The target was an FeS cluster biogenesis domain-containing protein from Lactobacillales.

Target sequence: MKLFFSNKAINKLQSLSQLEHICLNDTQYLHISNEQEVDLVLRTNETDFSAYDEVLETHIGQVHVRKSALKFLGHDNRIDFDDFRQVFVLIVDGHVMNDNIYLQKAS

Starting antibody Fv, numbered sequentially along each chain: VH: QVQLVQSGAEVKKPGASVKVSCKASGYTFTDFFIHWVRQAPGQGLEWMGRILPRGGYTKYAPRLQDRVTMTRDTSTSTVYMELSSLRSEDTAVYYCARLGQSPELPEAVWGQGTTVTVSS VL: DVVMTQSPLSLPVTLGQPASISCKSSQSLLISNDDYYVNWFQQRPGQSPRRLIYKASNRASGVPDRFSGSGSGTDFTLKISRVEAEDVGVYYCMQNSSALDTFGQGTRLEIK

This is the structural model for those sequences.
């Protein structure tokens, strides 16, 4: 299982000061109050990694992953950014899996 | 050797349902999309949908969305495609395929096809 | 839905001559890294399809070097530099750059 961030995704996260302590989570393990169909959350600036079960080595550093978030990932995973729509996109093995990843910043 | 082996031919009456199986072997089943593609006699390929076996997440072609269901059984490395409310125009060869573009598994693999005949 | 339109739909070719098949999408297929998830498939009579090209321009394993793919934006091309008798069949483009995957309608290649 590999995770890659596109240059556009990196540039966007950097512009928001969110290119550090990156974690993959799902909505069930974050304080998101709505029962929405939200499956993947990109959480940054994390200070407590105890809730995360896996670590993926990426070209931009370690990404911590909650076990429940692994269900959205395939073999080759890419986090991309759509400049026109201003949304993060998950591409799995060359197929768009999710075209609206929720971005969160830890406080 | 990567293989996708499909269930045998089916003959159905209009209004019935059909469930075609596709057993995968030779690779990490959970990690790659399986697509379903059909081809009516003398016609082109029609994409029906895809499933990611790890989470069971599906995407269906809109014109089939009301009638198609794709599932998987990770313990047997098998995906299923069920098409309900069959019509004569559903007569086709149905293929499962792994069409991922991973550098480690760059090859597309197609099942042998399953002929479904819907006779009025 | 993204519509993939192939031309020509029928392509008679003399053995040893080049062939070119066009596929045009109804909207741009660009993803942020300039990747185009466009495939080309060949279906010989009575057989399952075979992938020739992935990511618009990458030749699949075991595919002869007379096959090549190119294109960007909305316009994609499959070329055969020298057509051989074994190339008879129907050729399909497929896009995976949107939430839905779609095929072109196919191009039937024949030896004249």
């Amino acid at each position: 299982m590999k995770l890659f961030f596109s240059n556009k995704a990196i540039n966007k996260l950097q512009s928001l000061s969110q290119l550090e302590h990156i974690c993959l989570n799902d909505t069930q393990y974050l304080h998101i109050s709505n029962e929405q169909e939200v499956d993947l959350v990109l959480r940054t600036n994390e200070t407590d990694f105890s809730a995360y079960d896996e670590v993926l080595e990426t070209h931009i550093g370690q990404v911590h992953v909650r076990k429940s978030a692994l269900k959205f990932l395939g073999h080759d995973n890419r986090i991309d950014f759509d400049d026109f729509r201003q949304v993060f996109v998950l591409i799995v093995d060359g197929h768009v899996m999710n075209d609206n990843i929720y971005l969160q910043k830890a406080s | 050797q990567v293989q996708l082996v499909q269930s045998g031919a089916e003959v159905k009456k209009p209004g019935a349902s059909v469930k075609v199986s596709c057993k995968a072997s030779g690779y990490t089943f959970t990690d790659f999309f399986i697509h379903w593609v059909r081809q009516a006699p003398g016609q082109g390929l029609e994409w029906m949908g895809r499933i990611l076996p790890r989470g069971g997440y599906t995407k269906y072609a809109p014109r089939l969305q009301d009638r198609v269901t794709m599932t998987r059984d990770t313990s047997t490395s098998t995906v299923y495609m069920e098409l309900s409310s069959l019509r004569s125009e559903d007569t086709a060869v149905y293929y499962c395929a792994r069409l991922g573009q991973s550098p480690e598994l760059p090859e597309a693999v197609w099942g042998q096809g399953t002929t479904v005949t819907v006779s009025s | 839905d993204v519509v993939m339109t192939q031309s020509p739909l029928s392509l008679p070719v003399t053995l040893g001559q080049p062939a070119s098949i066009s596929c045009k999408s109804s909207q741009s297929l660009l993803i942020s890294n300039d990747d185009y998830y466009v495939n080309w498939f060949q279906q010989r009579p009575g057989q399952s399809p075979r992938r020739l090209i992935y990511k618009a321009s990458n030749r699949a394993s075991g595919v002869p070097d007379r096959f090549s793919g190119s294109g960007s934006g909305t316009d994609f091309t499959l070329k055969i530099s020298r057509v051989e008798a074994e190339d008879v069949g129907v050729y399909y483009c497929m896009q995976n750059s949107s939430a839905l995957d779609t095929f072109g309608q196919g191009t039937r290649l024949e030896i004249k």

Every structure and binding effect here was predicted by computation, and none was measured.

## Design 1: light-chain N96S

We began in CDR-L3, where light-chain N96 rested against target H95. The modeled complex suggested that swapping it for serine did not change binding relative to the starting antibody.

Serine kept the H95 contact, and its backbone formed a hydrogen bond with the backbone of target V96. An extra bond, then, did not guarantee a better prediction. The starting antibody remained our working design.

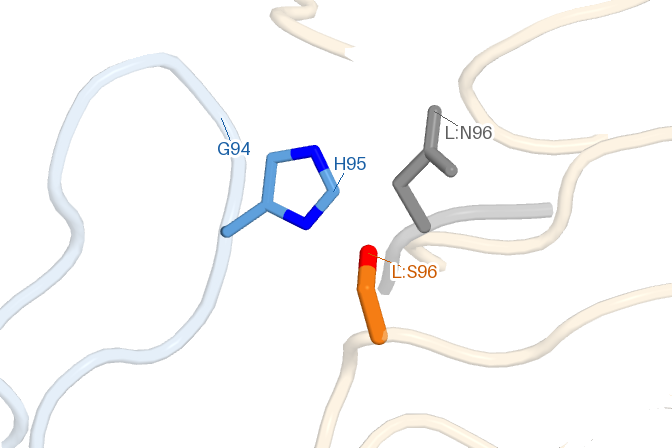
Light-chain N96S, with the old side chain in gray, the new one in orange, and target G94 and H95 in blue. In every panel, a dashed line is a polar contact in that particular model; the description keeps to bonds found in a majority of the models.

## Design 2: heavy-chain R54F

Over in CDR-H2, heavy-chain R54 touched target M1 and hydrogen-bonded to the backbone of target L73. In simulations of the complex, the R54F variant was predicted to bind less favorably than the working design.

Phenylalanine leaned on target L70 but kept neither original contact. Its ring has no donor to offer a backbone carbonyl, so the missing hydrogen bond was probably part of the cost. Arginine stayed.

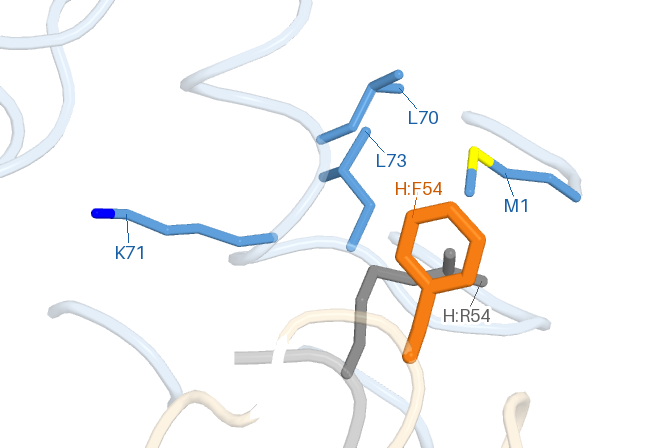
Heavy-chain R54F beside target M1, L70, K71 and L73.

## Design 3: heavy-chain G100D and light-chain N96S

Here two swaps came together. Heavy-chain G100, in CDR-H3, only grazed target D93 and H95, while light-chain N96 lay against H95. After G100D and N96S, predicted binding remained comparable.

The aspartate met target D93, and the serine kept H95 while hydrogen-bonding to the backbone at target G94 and V96. Heavy-chain L52 also reached target F72, and heavy-chain Q101 reached target G94. Placing two acidic side chains together may have offset those gains. Neither swap was kept.

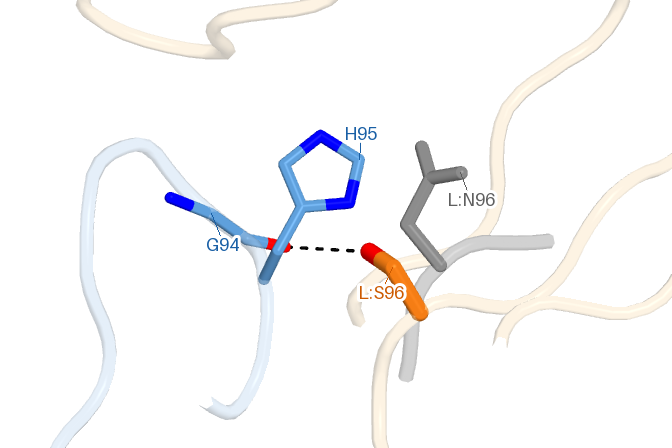
Light-chain N96S, one swap of the pair, with target G94 and H95.

## Design 4: heavy-chain R54H

Next, histidine replaced heavy-chain R54, the arginine that contacted target M1 and the L73 backbone. The model suggested that this swap loosened binding compared with the working design.

Histidine sat against target L70 and hydrogen-bonded to the backbone of both L70 and L73. However, the M1 contact disappeared, as did a salt bridge between light-chain D35 and target R78. Hydrogen bonding alone was apparently insufficient here, and arginine's reach or positive charge may also have mattered. The working design kept R54.

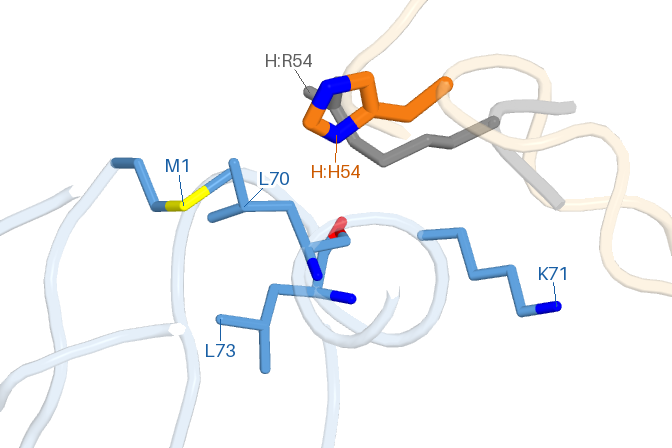
Heavy-chain R54H among target M1, L70, K71 and L73.

## Design 5: heavy-chain F33L

In CDR-H1, heavy-chain F33 lay across target V92, H95 and M97. Simulations predicted that the F33L variant would bind more favorably than the working design.

Leucine gave up V92 but held H95 and M97. Around it, heavy-chain R50 gained contact with target M97, heavy-chain L52 with target F72, and heavy-chain R54 with target L70. A smaller hydrophobic side chain plausibly let the neighboring CDR-H2 loop settle closer. F33L became part of the working design.

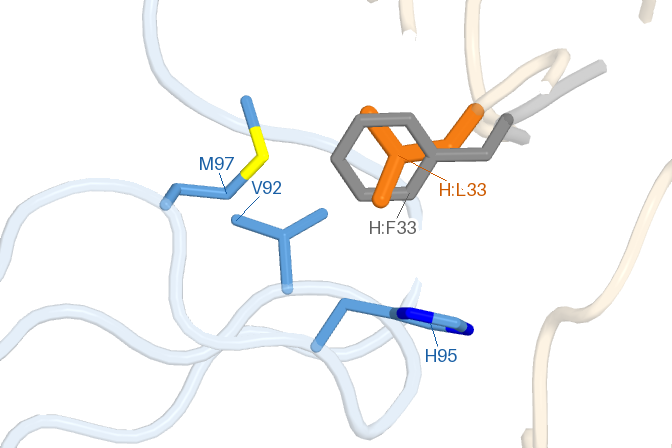
Heavy-chain F33L facing target V92, H95 and M97.

## Design 6: light-chain I31V

Light-chain I31, in CDR-L1, now made only glancing contact with target D80, D82, V89, I91 and V96. After it was shortened to valine, computed binding stayed about the same.

Valine nestled against target I91, and the backbone of light-chain S32 gained a hydrogen bond to target D80. Meanwhile, light-chain D35 lost its salt bridge to target R78. These changes may have balanced out, and isoleucine stayed.

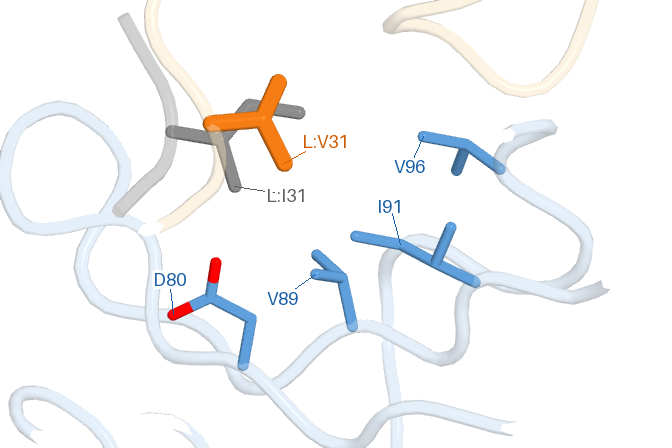
Light-chain I31V with target D80, V89, I91 and V96.

## Design 7: light-chain A99L

Back in CDR-L3, light-chain A99 scarcely reached target V96 and D99. The modeled complex suggested that a swap to leucine tightened binding relative to the working design.

The longer side chain lay along target V96, M97, N98 and D99, and the light-chain S32 backbone gained a hydrogen bond to target D80. Leucine probably buried surface that alanine's methyl group had left uncovered. A99L was carried forward alongside heavy-chain F33L.

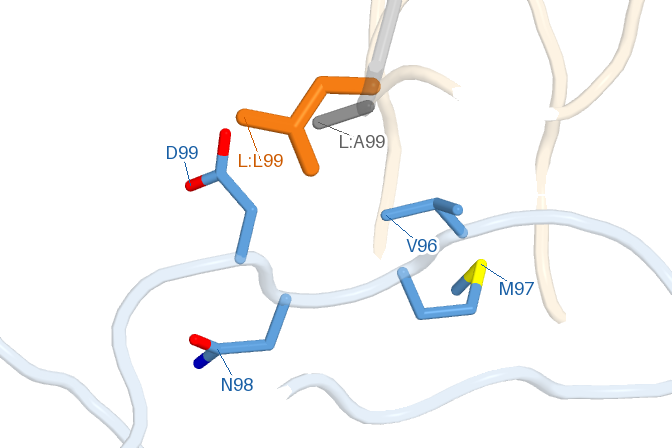
Light-chain A99L alongside target V96, M97, N98 and D99.

## Design 8: heavy-chain L99Q

The heavy chain had its own L99, in CDR-H3, whose backbone hydrogen-bonded to target H95. With glutamine there, the antibody was predicted to bind less favorably than the working design.

The backbone bond survived, and heavy-chain Y57 even gained a hydrogen bond to the backbone of target M97, so the contacts did not explain the result. Perhaps leucine's nonpolar side chain helped support the loop. The swap was dropped.

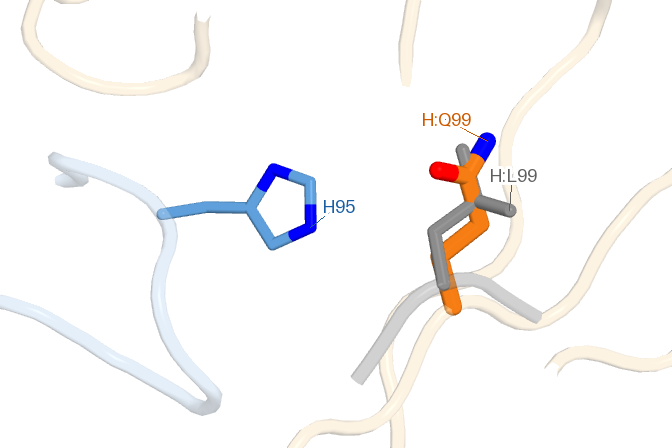
Heavy-chain L99Q near target H95.

## Design 9: heavy-chain R54D and L99K

At this point, heavy-chain R54 touched target L70 and bonded to the L73 backbone, while heavy-chain L99 held its backbone bond to target H95. After R54D and L99K together, predicted binding deteriorated sharply.

Both hydrogen bonds vanished. Aspartate merely brushed target L70, and lysine hardly reached target D93 and H95. Although light-chain S32 gained contact with target D80, heavy-chain L52 lost target M97, heavy-chain Q101 lost its backbone bond to target D93, and heavy-chain E104 lost its salt bridge to target K2. Reversing one charge and adding another may have unsettled both loops, but the blame could not be divided. Neither swap was kept.

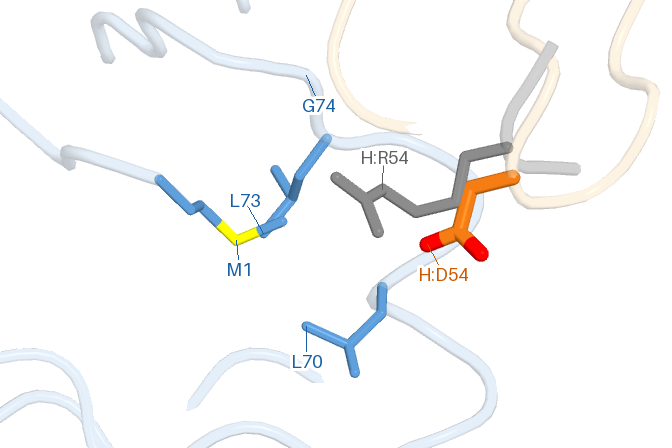
Heavy-chain R54D, one swap of the pair, with target M1, L70, L73 and G74.

## Design 10: heavy-chain L105V

Farther along CDR-H3, heavy-chain L105 had no consistent contact with the target. The model suggested that swapping it for valine left binding essentially unchanged.

Valine just skimmed target D93. Elsewhere, light-chain I31 lost target I91, and light-chain S32 lost its backbone bond to target D80. The position seemed peripheral enough to accept either side chain, and the working design stood.

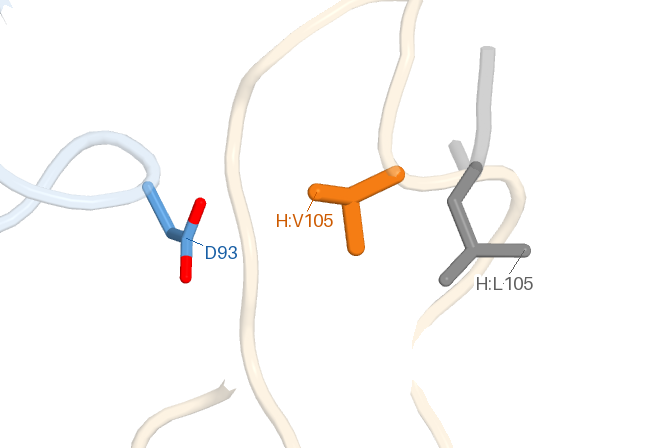
Heavy-chain L105V near target D93.

## Design 11: light-chain L99Y

What about tyrosine at light-chain L99, where leucine covered the target from V96 through D99? In simulations, the L99Y variant had less favorable predicted binding than the working design.

Tyrosine retained target M97, N98 and D99 but lost V96, while heavy-chain S102 picked up a packing contact with target D76. Taken with alanine, this pointed to shape: a methyl group seemed too short, and a flat ring seemed to fit less well than a branched chain. Leucine stayed.

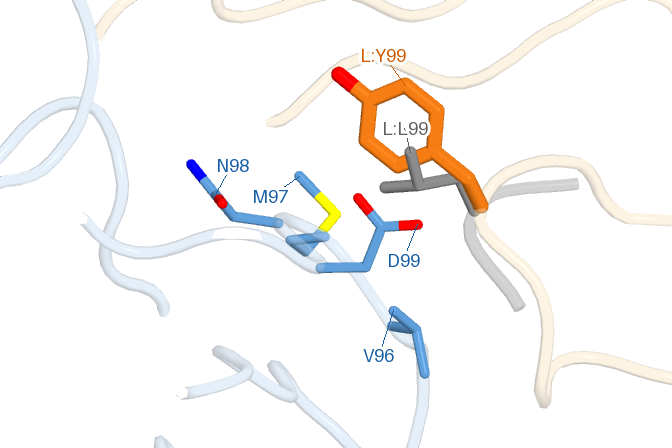
Light-chain L99Y beside target V96, M97, N98 and D99.

## Design 12: heavy-chain G100S and light-chain N96S

This design put serine at both heavy-chain G100, which grazed target D93, and light-chain N96, which rested on target H95. After the two swaps, predicted binding improved.

Heavy-chain S100 still only grazed D93. Light-chain S96 kept H95 and hydrogen-bonded to the backbone at target G94 and V96, while heavy-chain S102 lost a hydrogen bond to target D76. The new bonds may have helped, and replacing glycine may have steadied CDR-H3 without aspartate's charge. Still, N96S had been neutral in the starting antibody and G100S was never tried alone, so the credit belonged to the pair. Both entered the working design.

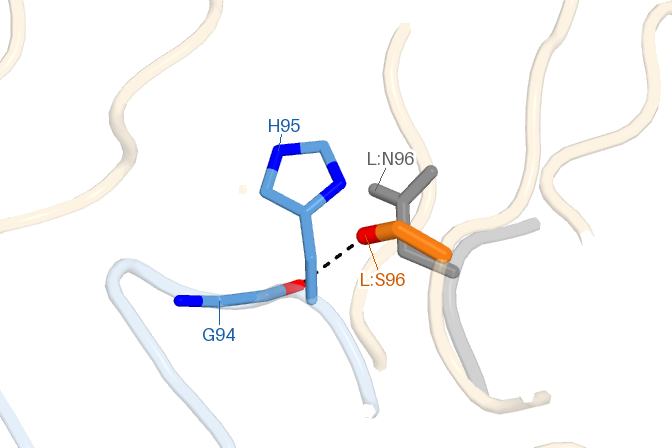
Light-chain N96S, from this pair of swaps, with target G94 and H95.

## Design 13: heavy-chain L52R

In CDR-H2, heavy-chain L52 sat against target F72, L73, G74 and M97. The modeled complex suggested that arginine here greatly loosened binding compared with the working design.

Arginine touched target K71 and F72 and hydrogen-bonded to the K71 backbone, abandoning L73, G74 and M97. Heavy-chain Y57 likewise traded target M97 for K71. A long, charged side chain was probably a poor match for this largely nonpolar patch, and leucine was retained.

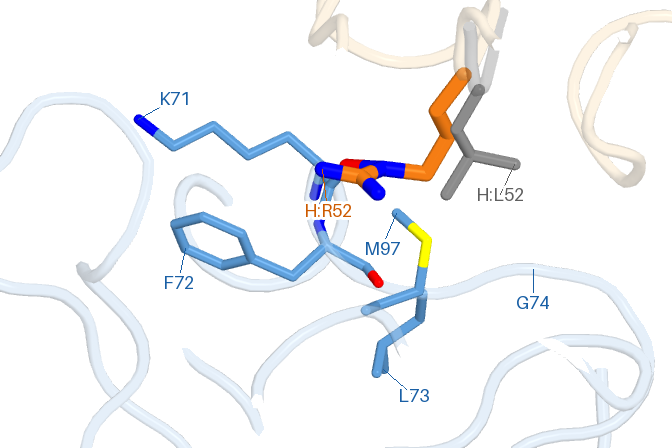
Heavy-chain L52R among target K71, F72, L73, G74 and M97.

## Design 14: heavy-chain Y57H and S102R

Heavy-chain Y57, in CDR-H2, leaned on target F72 and M97, and heavy-chain S102, in CDR-H3, touched target D76. In simulations, the variant carrying Y57H and S102R was predicted to bind less favorably than the working design.

Histidine kept tyrosine's partners. Arginine contacted target H75 and D76 and hydrogen-bonded to H75, but it also brought positive charge close to target K2. Repulsion was one plausible cause, and histidine's smaller, more polar ring was another. Neither swap was isolated, and neither was kept.

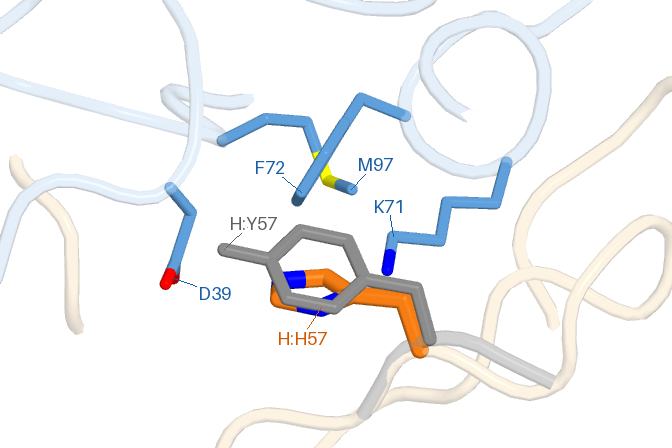
Heavy-chain Y57H, one swap of the pair, with target D39, K71, F72 and M97.

## Design 15: heavy-chain Y57F

This swap removed only the hydroxyl from heavy-chain Y57, the residue lying against target F72 and M97. Afterward, computed binding remained comparable to that of the working design.

Phenylalanine held F72 and exchanged M97 for target K71, while heavy-chain L52 lost touch with target G74. The hydroxyl appeared dispensable with the aromatic ring in place. The working design kept tyrosine.

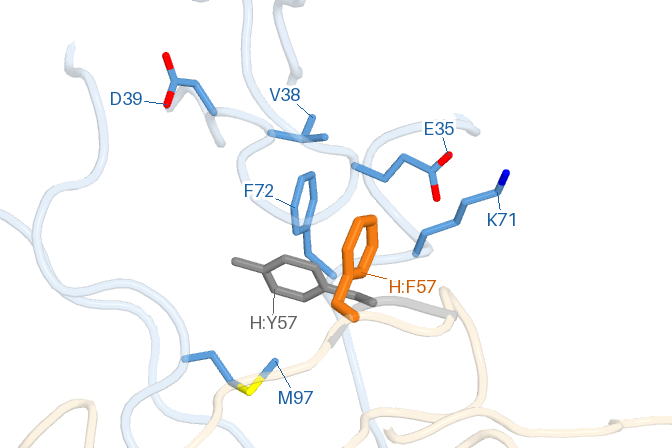
Heavy-chain Y57F with target E35, V38, D39, K71, F72 and M97.

## Design 16: light-chain Y37F

In CDR-L1, light-chain Y37 rested on target I91 and G94. The model suggested that swapping it for phenylalanine made no appreciable difference to binding.

The ring kept both contacts, so this hydroxyl also seemed to contribute little. Light-chain S32 gained a hydrogen bond to target D80, possibly offset by light-chain K55 approaching the similarly charged target R78. The swap was not adopted.

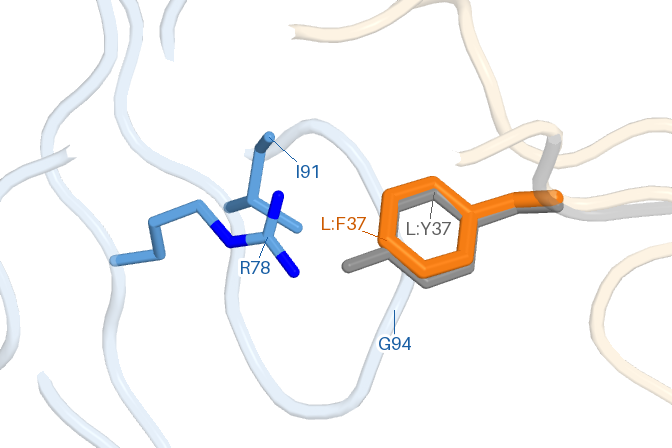
Light-chain Y37F beside target R78, I91 and G94.

## What the predictions favored

Design 12 was the best overall. It carried heavy-chain F33L and G100S with light-chain N96S and A99L, and its predicted binding was far better than that of the starting antibody.

Its sequence was: VH: QVQLVQSGAEVKKPGASVKVSCKASGYTFTDFLIHWVRQAPGQGLEWMGRILPRGGYTKYAPRLQDRVTMTRDTSTSTVYMELSSLRSEDTAVYYCARLSQSPELPEAVWGQGTTVTVSS VL: DVVMTQSPLSLPVTLGQPASISCKSSQSLLISNDDYYVNWFQQRPGQSPRRLIYKASNRASGVPDRFSGSGSGTDFTLKISRVEAEDVGVYYCMQSSSLLDTFGQGTRLEIK

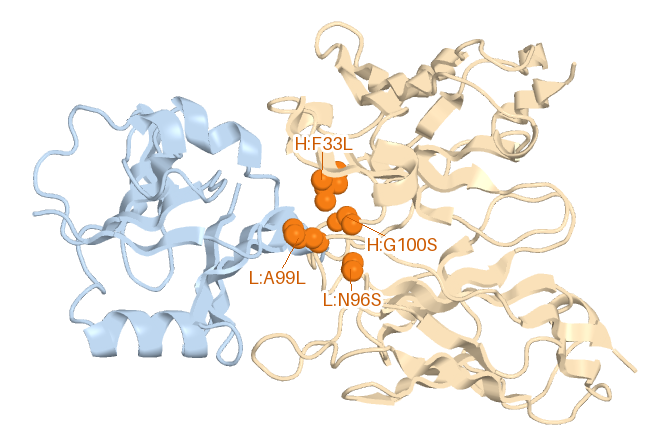
The whole final complex, with the target in pale blue, the antibody in pale orange, and side chains that differ from the start as orange spheres.

So what did this target want? The confidently modeled interface centered on the target's stretch from D93 to D99. There, the predictions favored leucine at heavy-chain 33, against target H95 and M97, and at light-chain 99, along target V96 to D99. They also favored serines together at heavy-chain 100 and light-chain 96, the latter bonding to the target's backbone. Heavy-chain R50 and Q101 supplied further hydrogen bonds to that backbone.

Around target L70 to G74, the predictions favored hydrophobic leucine at heavy-chain 52, a long, positively charged hydrogen-bond donor at heavy-chain 54, and tyrosine or phenylalanine at heavy-chain 57. Either ring also served at light-chain 37, against target I91, and valine was tolerated at light-chain 31 and heavy-chain 105.

The predictions argued against aromatic rings at heavy-chain 33 and 54 or light-chain 99, arginine at heavy-chain 52, and polar replacements for heavy-chain L99. More tentatively, since the evidence came from paired swaps, they disfavored negative charge at heavy-chain 54 and positive charge near target K2.